The target was an acetyltransferase (GNAT) domain-containing protein, with this sequence: MILFKQAMLEDANELVKVKIEAFKEDVLLYGSGPSGHDSLDIQRNLIKNELCYKILNRNKIIGGFVIFNRGNNHFRLGNIFIHPDYQNKGIGTLAIKFIEKEFNYVKKWSLDTPYLSYRNHHFYEKMGYKKVSETKPEEGSEFRLYEYEKIMG

The starting binder was a nanobody, numbered sequentially along its chain: QVQLVESGGGLVQAGGSLRLSCAASGSISRFSFMGWYRQAPGKQRELVAVIFDDGDTIYADSVEGRSTISSDNAKNTVYLQLSSLKPEDTAVYYCNAVRGRLFGSRPGKEYWGQGTQVTVSS

The predicted pose of the binder on its target:
Amino acid sequence: MILFKQAMLEDANELVKVKIEAFKEDVLLYGSGPSGHDSLDIQRNLIKNELCYKILNRNKIIGGFVIFNRGNNHFRLGNIFIHPDYQNKGIGTLAIKFIEKEFNYVKKWSLDTPYLSYRNHHFYEKMGYKKVSETKPEEGSEFRLYEYEKIMG
Amino acid sequence: QVQLVESGGGLVQAGGSLRLSCAASGSISRFSFMGWYRQAPGKQRELVAVIFDDGDTIYADSVEGRSTISSDNAKNTVYLQLSSLKPEDTAVYYCNAVRGRLFGSRPGKEYWGQGTQVTVSS
């Protein structure tokens, strides 16, 4: 039922539509979502230049993610987004399992997530990631990113 | 507008049990986690237990083995079962819920109930 496939350029519009829905609550509550989440040009660039994936339910795009090759068998997981109607159905777990199987030669996975995103912390820690560092906040802000890594055996 | 209403507090003898309830004014499936905190007189509010939207739970050391947090989506209610109660469990117990989805880009919005008193007599 749930499938993961590499995105094609013709998927860009629908991926952006789903991304807008996935971050709709952030926009309502905080005035903005992640940088570029609503940009078709950015989505097309990701599809062209990175390992960009769509998440499908019966041929309908319901989410996506991007993977960045950092070299030396190190891959970085970018944002996973899932349409709100499909949250809490274990799809994030399926996505992590898919990428680890598809890229089974990878020695290290890394990612970041905001310091106060406790649900994200719980999820990634459950998936075997460990916090290894934090970014330095900009002056006048407490905002920082937690850096997570998973070392593959 | 989300409202959380606690109930089930009261006076109980040491060694006894209570079940606290937290009824939400809307679907609890919208929260990434819900939980219970407590505040004894003159002390800071402290975590008691949390249940995440994937069903996982976390308990404070002071209540581990003596408490169970659970949820009932049909009743939009989260429960905290406390057993083997001790006088040091005396506190106001607060329900907490955090709205935000997995993979969100921002801290979740917090909601708090008004609290329910638990008093454990020796």

Every structure and binding effect described here was predicted by computation, not measured.

## Candidate 1: positions 101 and 107

Methionine in place of Arg101 and valine in place of Pro107, both in the binder's CDR3, made predicted binding weaker. The swaps removed a positive charge and a backbone-constraining ring. Neither design had a reliably modelled position on the target, so contacts could not explain the decline. The starting sequence remained the template, the best design so far.

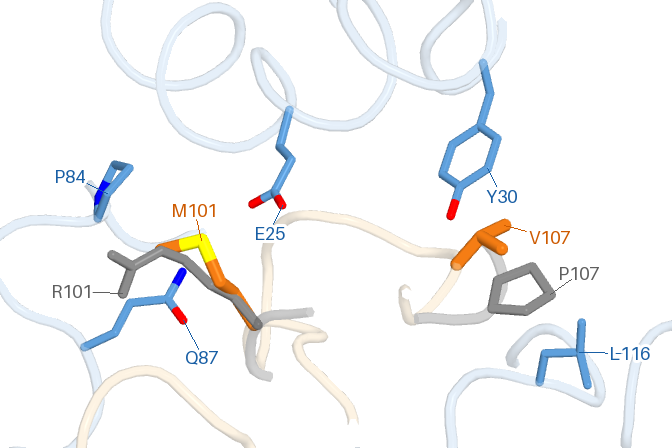
Methionine in place of Arg101 and valine in place of Pro107, with old side chains gray, new ones orange, and target residues including Glu25, Tyr30 and Gln87 blue. These views use one predicted model apiece and draw its polar contacts as dashes; the discussion ignores those that don't recur across predictions.

## Candidate 2: positions 101 and 103

With lysine in place of Arg101 and tryptophan in place of Phe103, predicted affinity fell. Lysine kept the charge and tryptophan enlarged the aromatic side chain, but the binder's placement was still too uncertain to interpret. Both swaps were dropped.

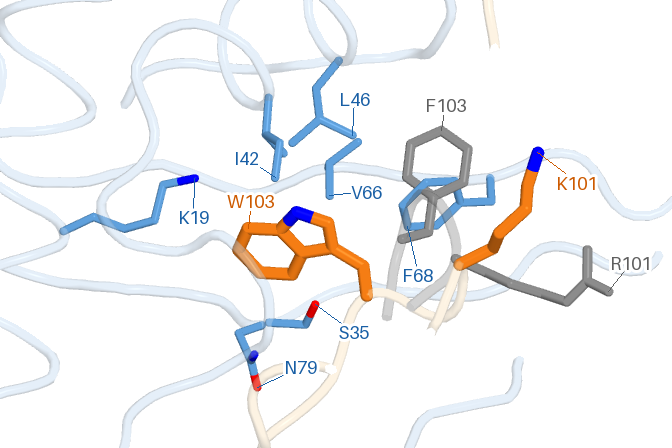
Lysine in place of Arg101 and tryptophan in place of Phe103, the old binder overlaid on the new pose, with target Lys19, Phe68 and Asn79.

## Candidate 3: positions 33 and 101

Glutamine in place of Phe33 in CDR1, together with histidine in place of Arg101, raised predicted affinity sharply. A credible pose emerged, with Gln33 against the target's Tyr118, while His101 rested on the target's Glu25 and hydrogen-bonded to its Asp26.

A compact ring that can donate a hydrogen bond may have suited this acidic helix better than a long, flexible chain. Gln33 could equally have contributed, however, and the pair entered the template together.

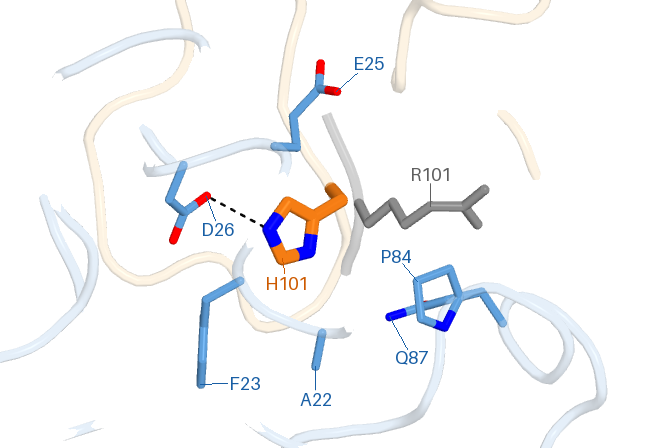
Histidine in place of Arg101, with target Phe23, Glu25 and Asp26.

## Candidate 4: positions 56 and 99

The predicted effect of serine in place of Asp56 and histidine in place of Arg99 was strongly negative. In the template, Asp56 of CDR2 had hydrogen-bonded to the target's His122 and formed a salt bridge with its Lys126. Arg99 of CDR3 had paired with the target's Glu25 and leaned on its Leu29.

Serine and histidine are shorter than the residues they replaced, and largely uncharged. Removing two charge pairs at once probably explained why the pose became unreliable again. The template was kept.

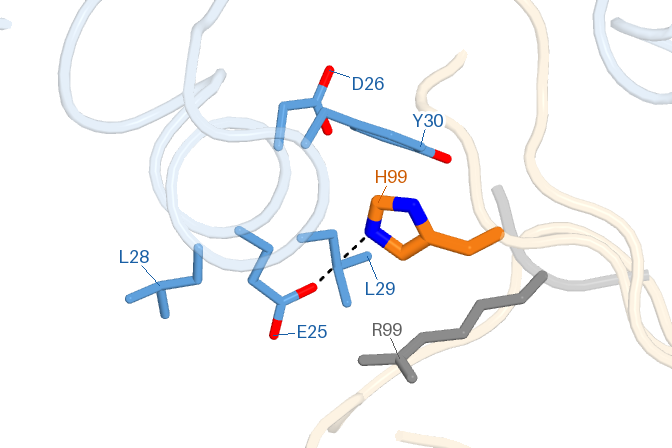
Histidine in place of Arg99, with target Glu25, Asp26 and Leu29.

## Candidate 5: positions 58 and 109

Predicted binding was stronger with lysine in place of Ile58 and proline in place of Lys109. In CDR2, Ile58 had only grazed the target's His122, whereas Lys58 lay against its Tyr118. In CDR3, Lys109 had scarcely reached the target's Tyr30, whereas Pro109 sat on its Glu25, Asp26 and Leu29. Proline may have both covered this helix and stiffened the loop.

The pose also shifted. The binder gained hydrogen bonds from Arg30 to target Asn88 and from Gln33 to the backbone of target Arg119, while losing contacts that included Asp54's salt bridge to Arg119. The benefit could not be traced to one residue, and both swaps were carried forward.

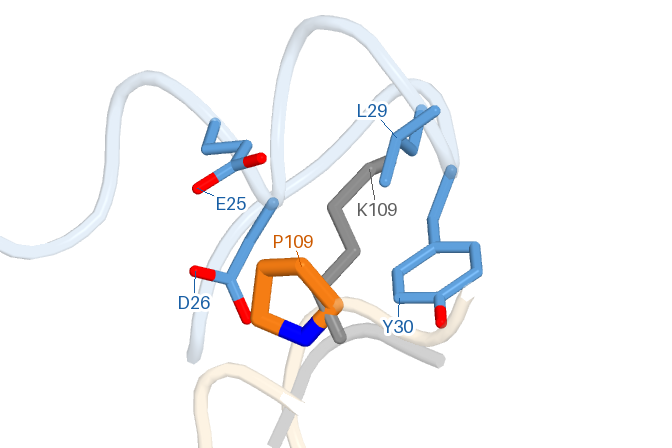
Proline in place of Lys109, the old binder overlaid on the new pose, with target Glu25, Asp26, Leu29 and Tyr30.

## Candidate 6: positions 52 and 103

Tryptophan in place of Phe52 with leucine in place of Phe103 was computed to be unfavorable. In CDR2, Phe52 had covered the target's Tyr118, Arg119 and His122. Trp52 kept only the last two, and the binder's Leu47 also left Tyr118.

Leu103 actually touched more of the target than Phe103 had, adding Leu77, Gly78, Leu111 and Tyr124 to Asn79 and Ile80. Looser packing around Tyr118 may have outweighed that gain. Neither swap was retained.

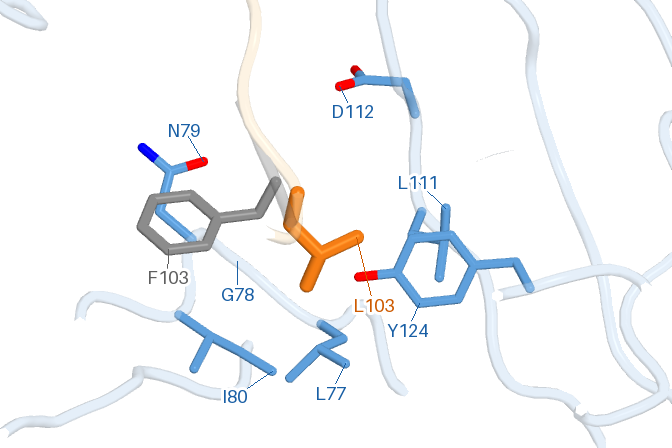
Leucine in place of Phe103, with target Leu77, Ile80, Leu111 and Tyr124.

## Candidate 7: positions 30 and 106

Predicted affinity rose with serine in place of Arg30 and isoleucine in place of Arg106. Position 30 in CDR1 bonded to the target's Asn88 through its backbone, so serine preserved the contact.

In CDR3, Arg106 had hydrogen-bonded to the backbone of the target's Ser32 and Gly33. Ile106 instead nestled against the target's Phe23 and Pro34, nonpolar rings that suit a branched hydrocarbon. That was a plausible source of the gain, although it was not tested alone. This candidate became the template.

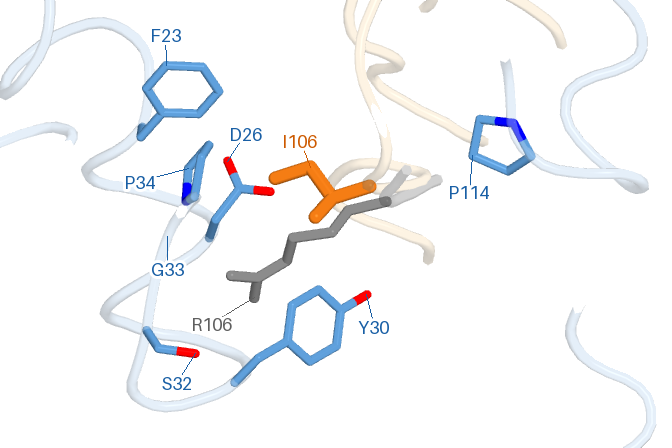
Isoleucine in place of Arg106, with target Phe23, Ser32, Gly33 and Pro34.

## Candidate 8: positions 31 and 109

Leucine in place of Phe31 and asparagine in place of Pro109 left predicted binding much weaker. Phe31 in CDR1 had only brushed the target's Asn88, while Pro109 had been seated on its Glu25, Asp26 and Leu29. After the swaps, no dependable pose remained. Losing proline's packing and rigidity seemed the likelier cause, though Phe31 might have helped shape its own loop. The template stood.

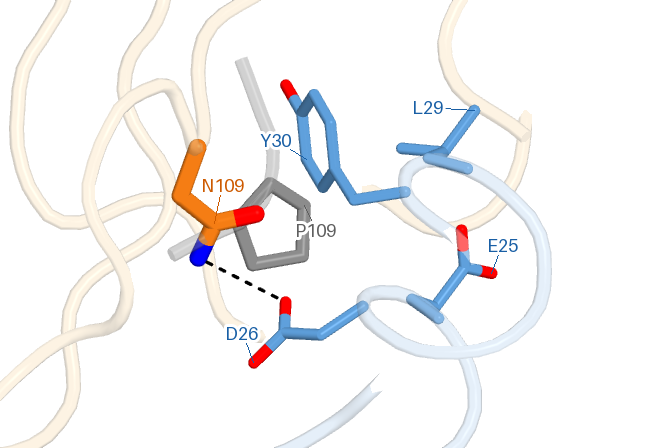
Asparagine in place of Pro109, with target Glu25, Asp26, Leu29 and Tyr30.

## Candidate 9: positions 106 and 109

With glycine in place of Ile106 and lysine in place of Pro109, predicted affinity fell steeply. Gly106 traded packing on the target's Phe23 and Pro34 for a backbone hydrogen bond to its Ser117. Lys109, the original residue, made only a glancing contact with target Leu29.

The binder shifted, and Ser30 and Gln33 lost their hydrogen bonds to the target. Both swaps removed nonpolar packing and allowed more motion, which probably unsettled CDR3. They were discarded.

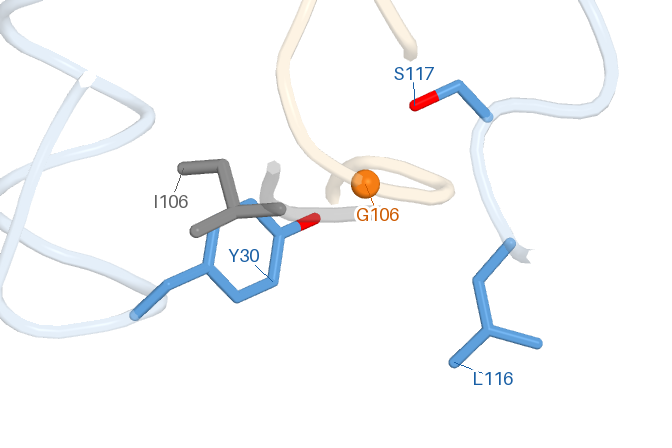
Glycine in place of Ile106, the old binder overlaid on the new pose, with target Tyr30, Leu116 and Ser117.

## Candidate 10: positions 101 and 104

Tyrosine in place of His101 and proline in place of Gly104 had a large negative predicted effect. Local contacts did not explain it. Tyr101 kept histidine's interactions with the target's Phe23, Asp26 and Asn120, and added a hydrogen bond to the backbone of its Ala22. Pro104, like glycine, only skimmed the target.

Elsewhere, the binder's Gln33, Gly100 and Gly108 lost hydrogen bonds to target Tyr118, Arg119 and Tyr30, respectively. A larger ring or a constrained backbone may have distorted CDR3. The template was unchanged.

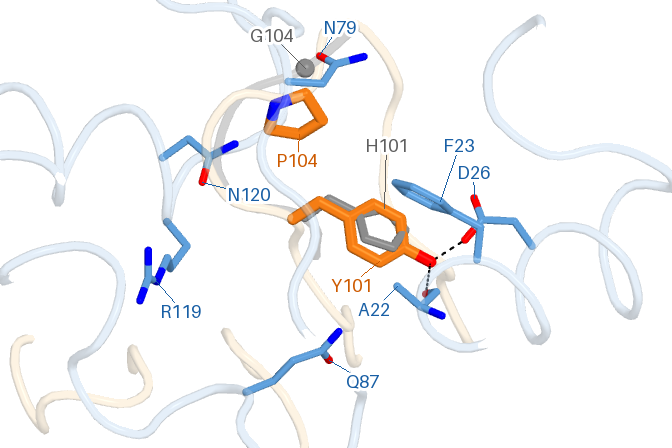
Tyrosine in place of His101 and proline in place of Gly104, with target Ala22, Phe23, Asp26 and Asn79.

## Candidate 11: positions 32 and 103

Glycine in place of Ser32 and tyrosine in place of Phe103 lowered predicted affinity. The binder's Ser32 had rested on the target's Arg119, which glycine hardly reached. Phe103 had by now occupied a hydrophobic pocket lined by the target's Leu77, Ile80, Ile96, Leu111, Phe123 and Tyr124. Of these, Tyr103 kept only Ile80.

Burying a hydroxyl without a partner is costly, which may explain tyrosine's retreat. The binder's Gln33 and Lys58 also lost contacts with target Tyr118, and the pair was set aside.

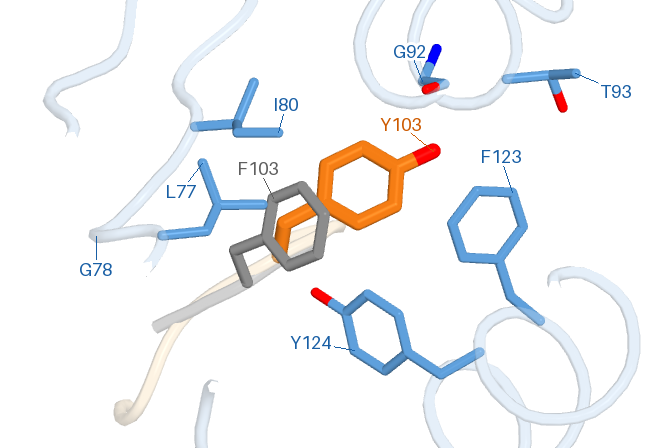
Tyrosine in place of Phe103, with target Leu77, Ile80, Phe123 and Tyr124.

## Candidate 12: positions 99 and 101

Asparagine in place of Arg99 with aspartate in place of His101 was computed to be highly unfavorable. Arg99's salt bridge to the target's Glu25 disappeared, as did His101's hydrogen bond to its Asp26. Both new residues lay near the target's Gln87 and Asn88 instead.

Removing a positive charge and adding a negative one beside two carboxylates probably drove this part of CDR3 off the acidic helix. Neither swap went forward.

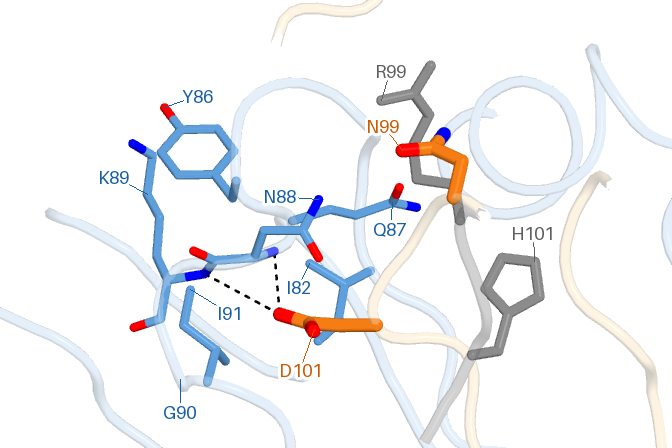
Asparagine in place of Arg99 and aspartate in place of His101, the old binder overlaid on the new pose, with target Ile82, Gln87, Asn88 and Lys89.

## Candidate 13: positions 100 and 104

The predicted effect was positive for leucine in place of Gly100 and alanine in place of Gly104. Gly100 had offered only a backbone hydrogen bond to the target's Arg119, whereas Leu100 packed against its Ser117, Arg119 and Asn120. The binder's Ser32 also gained a hydrogen bond to Arg119.

Ala104 stayed in light contact with the target's Asn79, Asp112, Thr113 and Pro114. Leucine may have filled unused space, and replacing two glycines may have steadied the loop. Both swaps joined the template.

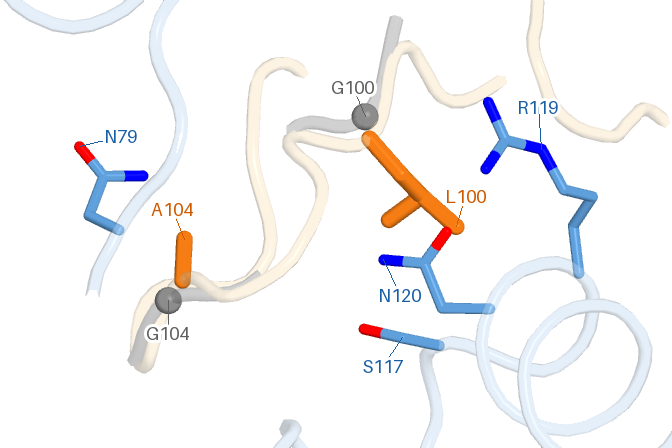
Leucine in place of Gly100 and alanine in place of Gly104, with target Asn79, Ser117, Arg119 and Asn120.

## Candidate 14: positions 29 and 111

Predicted binding was essentially unchanged by glycine in place of Ser29 and tryptophan in place of Tyr111. In CDR1, a faint contact with the target's Asn88 became a backbone hydrogen bond. In CDR3, Trp111 kept tyrosine's packing on the target's Glu25 and Leu29 but lost its hydrogen bond to Glu25. Gain and loss may have cancelled, and the template was retained.

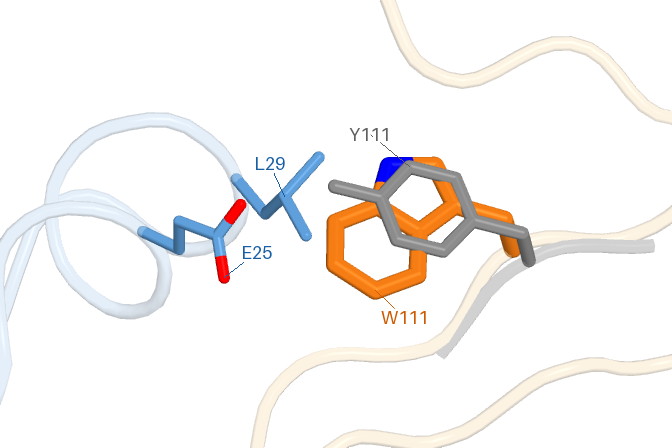
Tryptophan in place of Tyr111, with target Glu25 and Leu29.

## Candidate 15: positions 52 and 105

Asparagine in place of Phe52 and proline in place of Ser105 weakened predicted binding. The small, polar Asn52 still met the target's Arg119 but no longer covered its Tyr118 or His122. In CDR3, Pro105 stayed against the target's Leu145 but, having no hydrogen-bond donor, lost serine's bond to its Asp112. Either loss could have been responsible, and neither swap was kept.

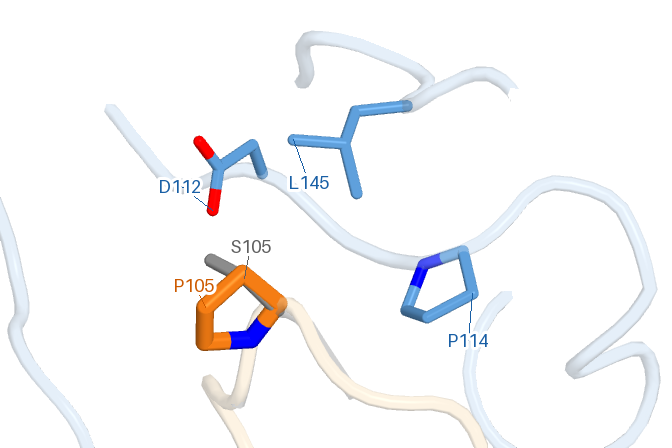
Proline in place of Ser105, with target Asp112, Pro114 and Leu145.

## Candidate 16: positions 52 and 102

Predicted affinity dropped far below the template's with glutamine in place of Phe52 and glycine in place of Leu102. Leu102 in CDR3 had made backbone hydrogen bonds to the target's strand at Asn79 and Ile80, while packing against its Phe123 and Tyr124. Gly102 merely grazed target Asn79 and Asp112.

The binder adopted a different pose, in which Gln52 had left the Tyr118 helix and bonded to the target's Glu50. Removing two hydrophobic anchors probably cost the original arrangement its stability. The swaps were not adopted.

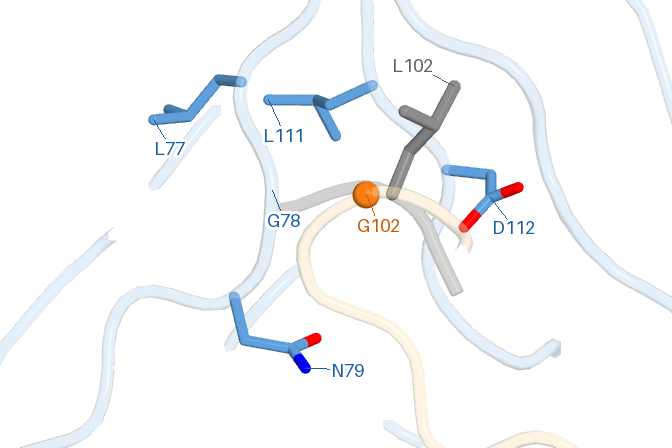
Glycine in place of Leu102, the old binder overlaid on the new pose, with target Leu77, Asn79 and Asp112.

## What the target favored

Candidate 13 was the best design overall, with a confidently modelled interface and much stronger predicted binding than the start. It carried Ser30, Gln33, Lys58, Leu100, His101, Ala104, Ile106 and Pro109.

Its sequence was: QVQLVESGGGLVQAGGSLRLSCAASGSISSFSQMGWYRQAPGKQRELVAVIFDDGDTKYADSVEGRSTISSDNAKNTVYLQLSSLKPEDTAVYYCNAVRLHLFASIPGPEYWGQGTQVTVSS

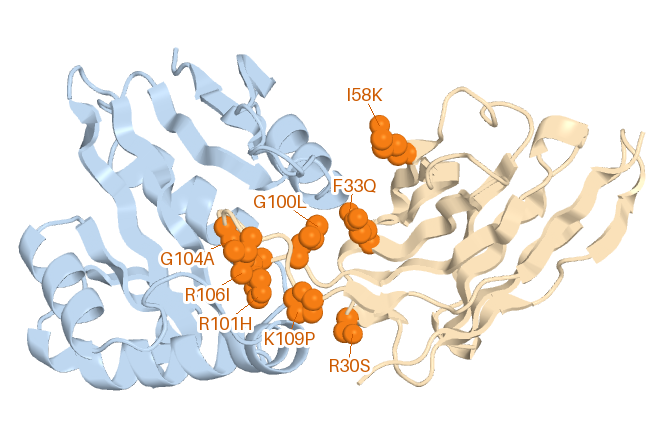
The final complex, with the target pale blue, the binder pale orange, and side chains that differ from the start as orange spheres.

Because swaps came in pairs, individual preferences remained inferences. The predictions favored a CDR3 with hydrophobic Leu102 and Phe103 in the pocket around the target's Ile80 and Tyr124, their backbones bonded to its strand. Along the target's helix from Phe23 to Tyr30, they favored a positive charge at binder position 99, a compact hydrogen-bonding ring at 101, a branched nonpolar residue at 106 and proline at 109. Leucine suited position 100, a small residue 104, and a hydrogen-bond donor 105.

On the target's helix from Tyr118 to Lys126, the predictions favored polar Ser32 and Gln33, the aromatic ring of Phe52, and Lys58 lying against Tyr118. The binder's Asp53, Asp54 and Asp56 supplied acidic partners for the target's Arg119, His122 and Lys126.

The predictions disfavored candidates that put negative charge beside the target's Glu25 and Asp26, removed salt bridges, added a hydroxyl at binder position 103, replaced Phe52 or Pro109, cut positions 102 or 106 down to glycine, or placed proline at 104 or 105.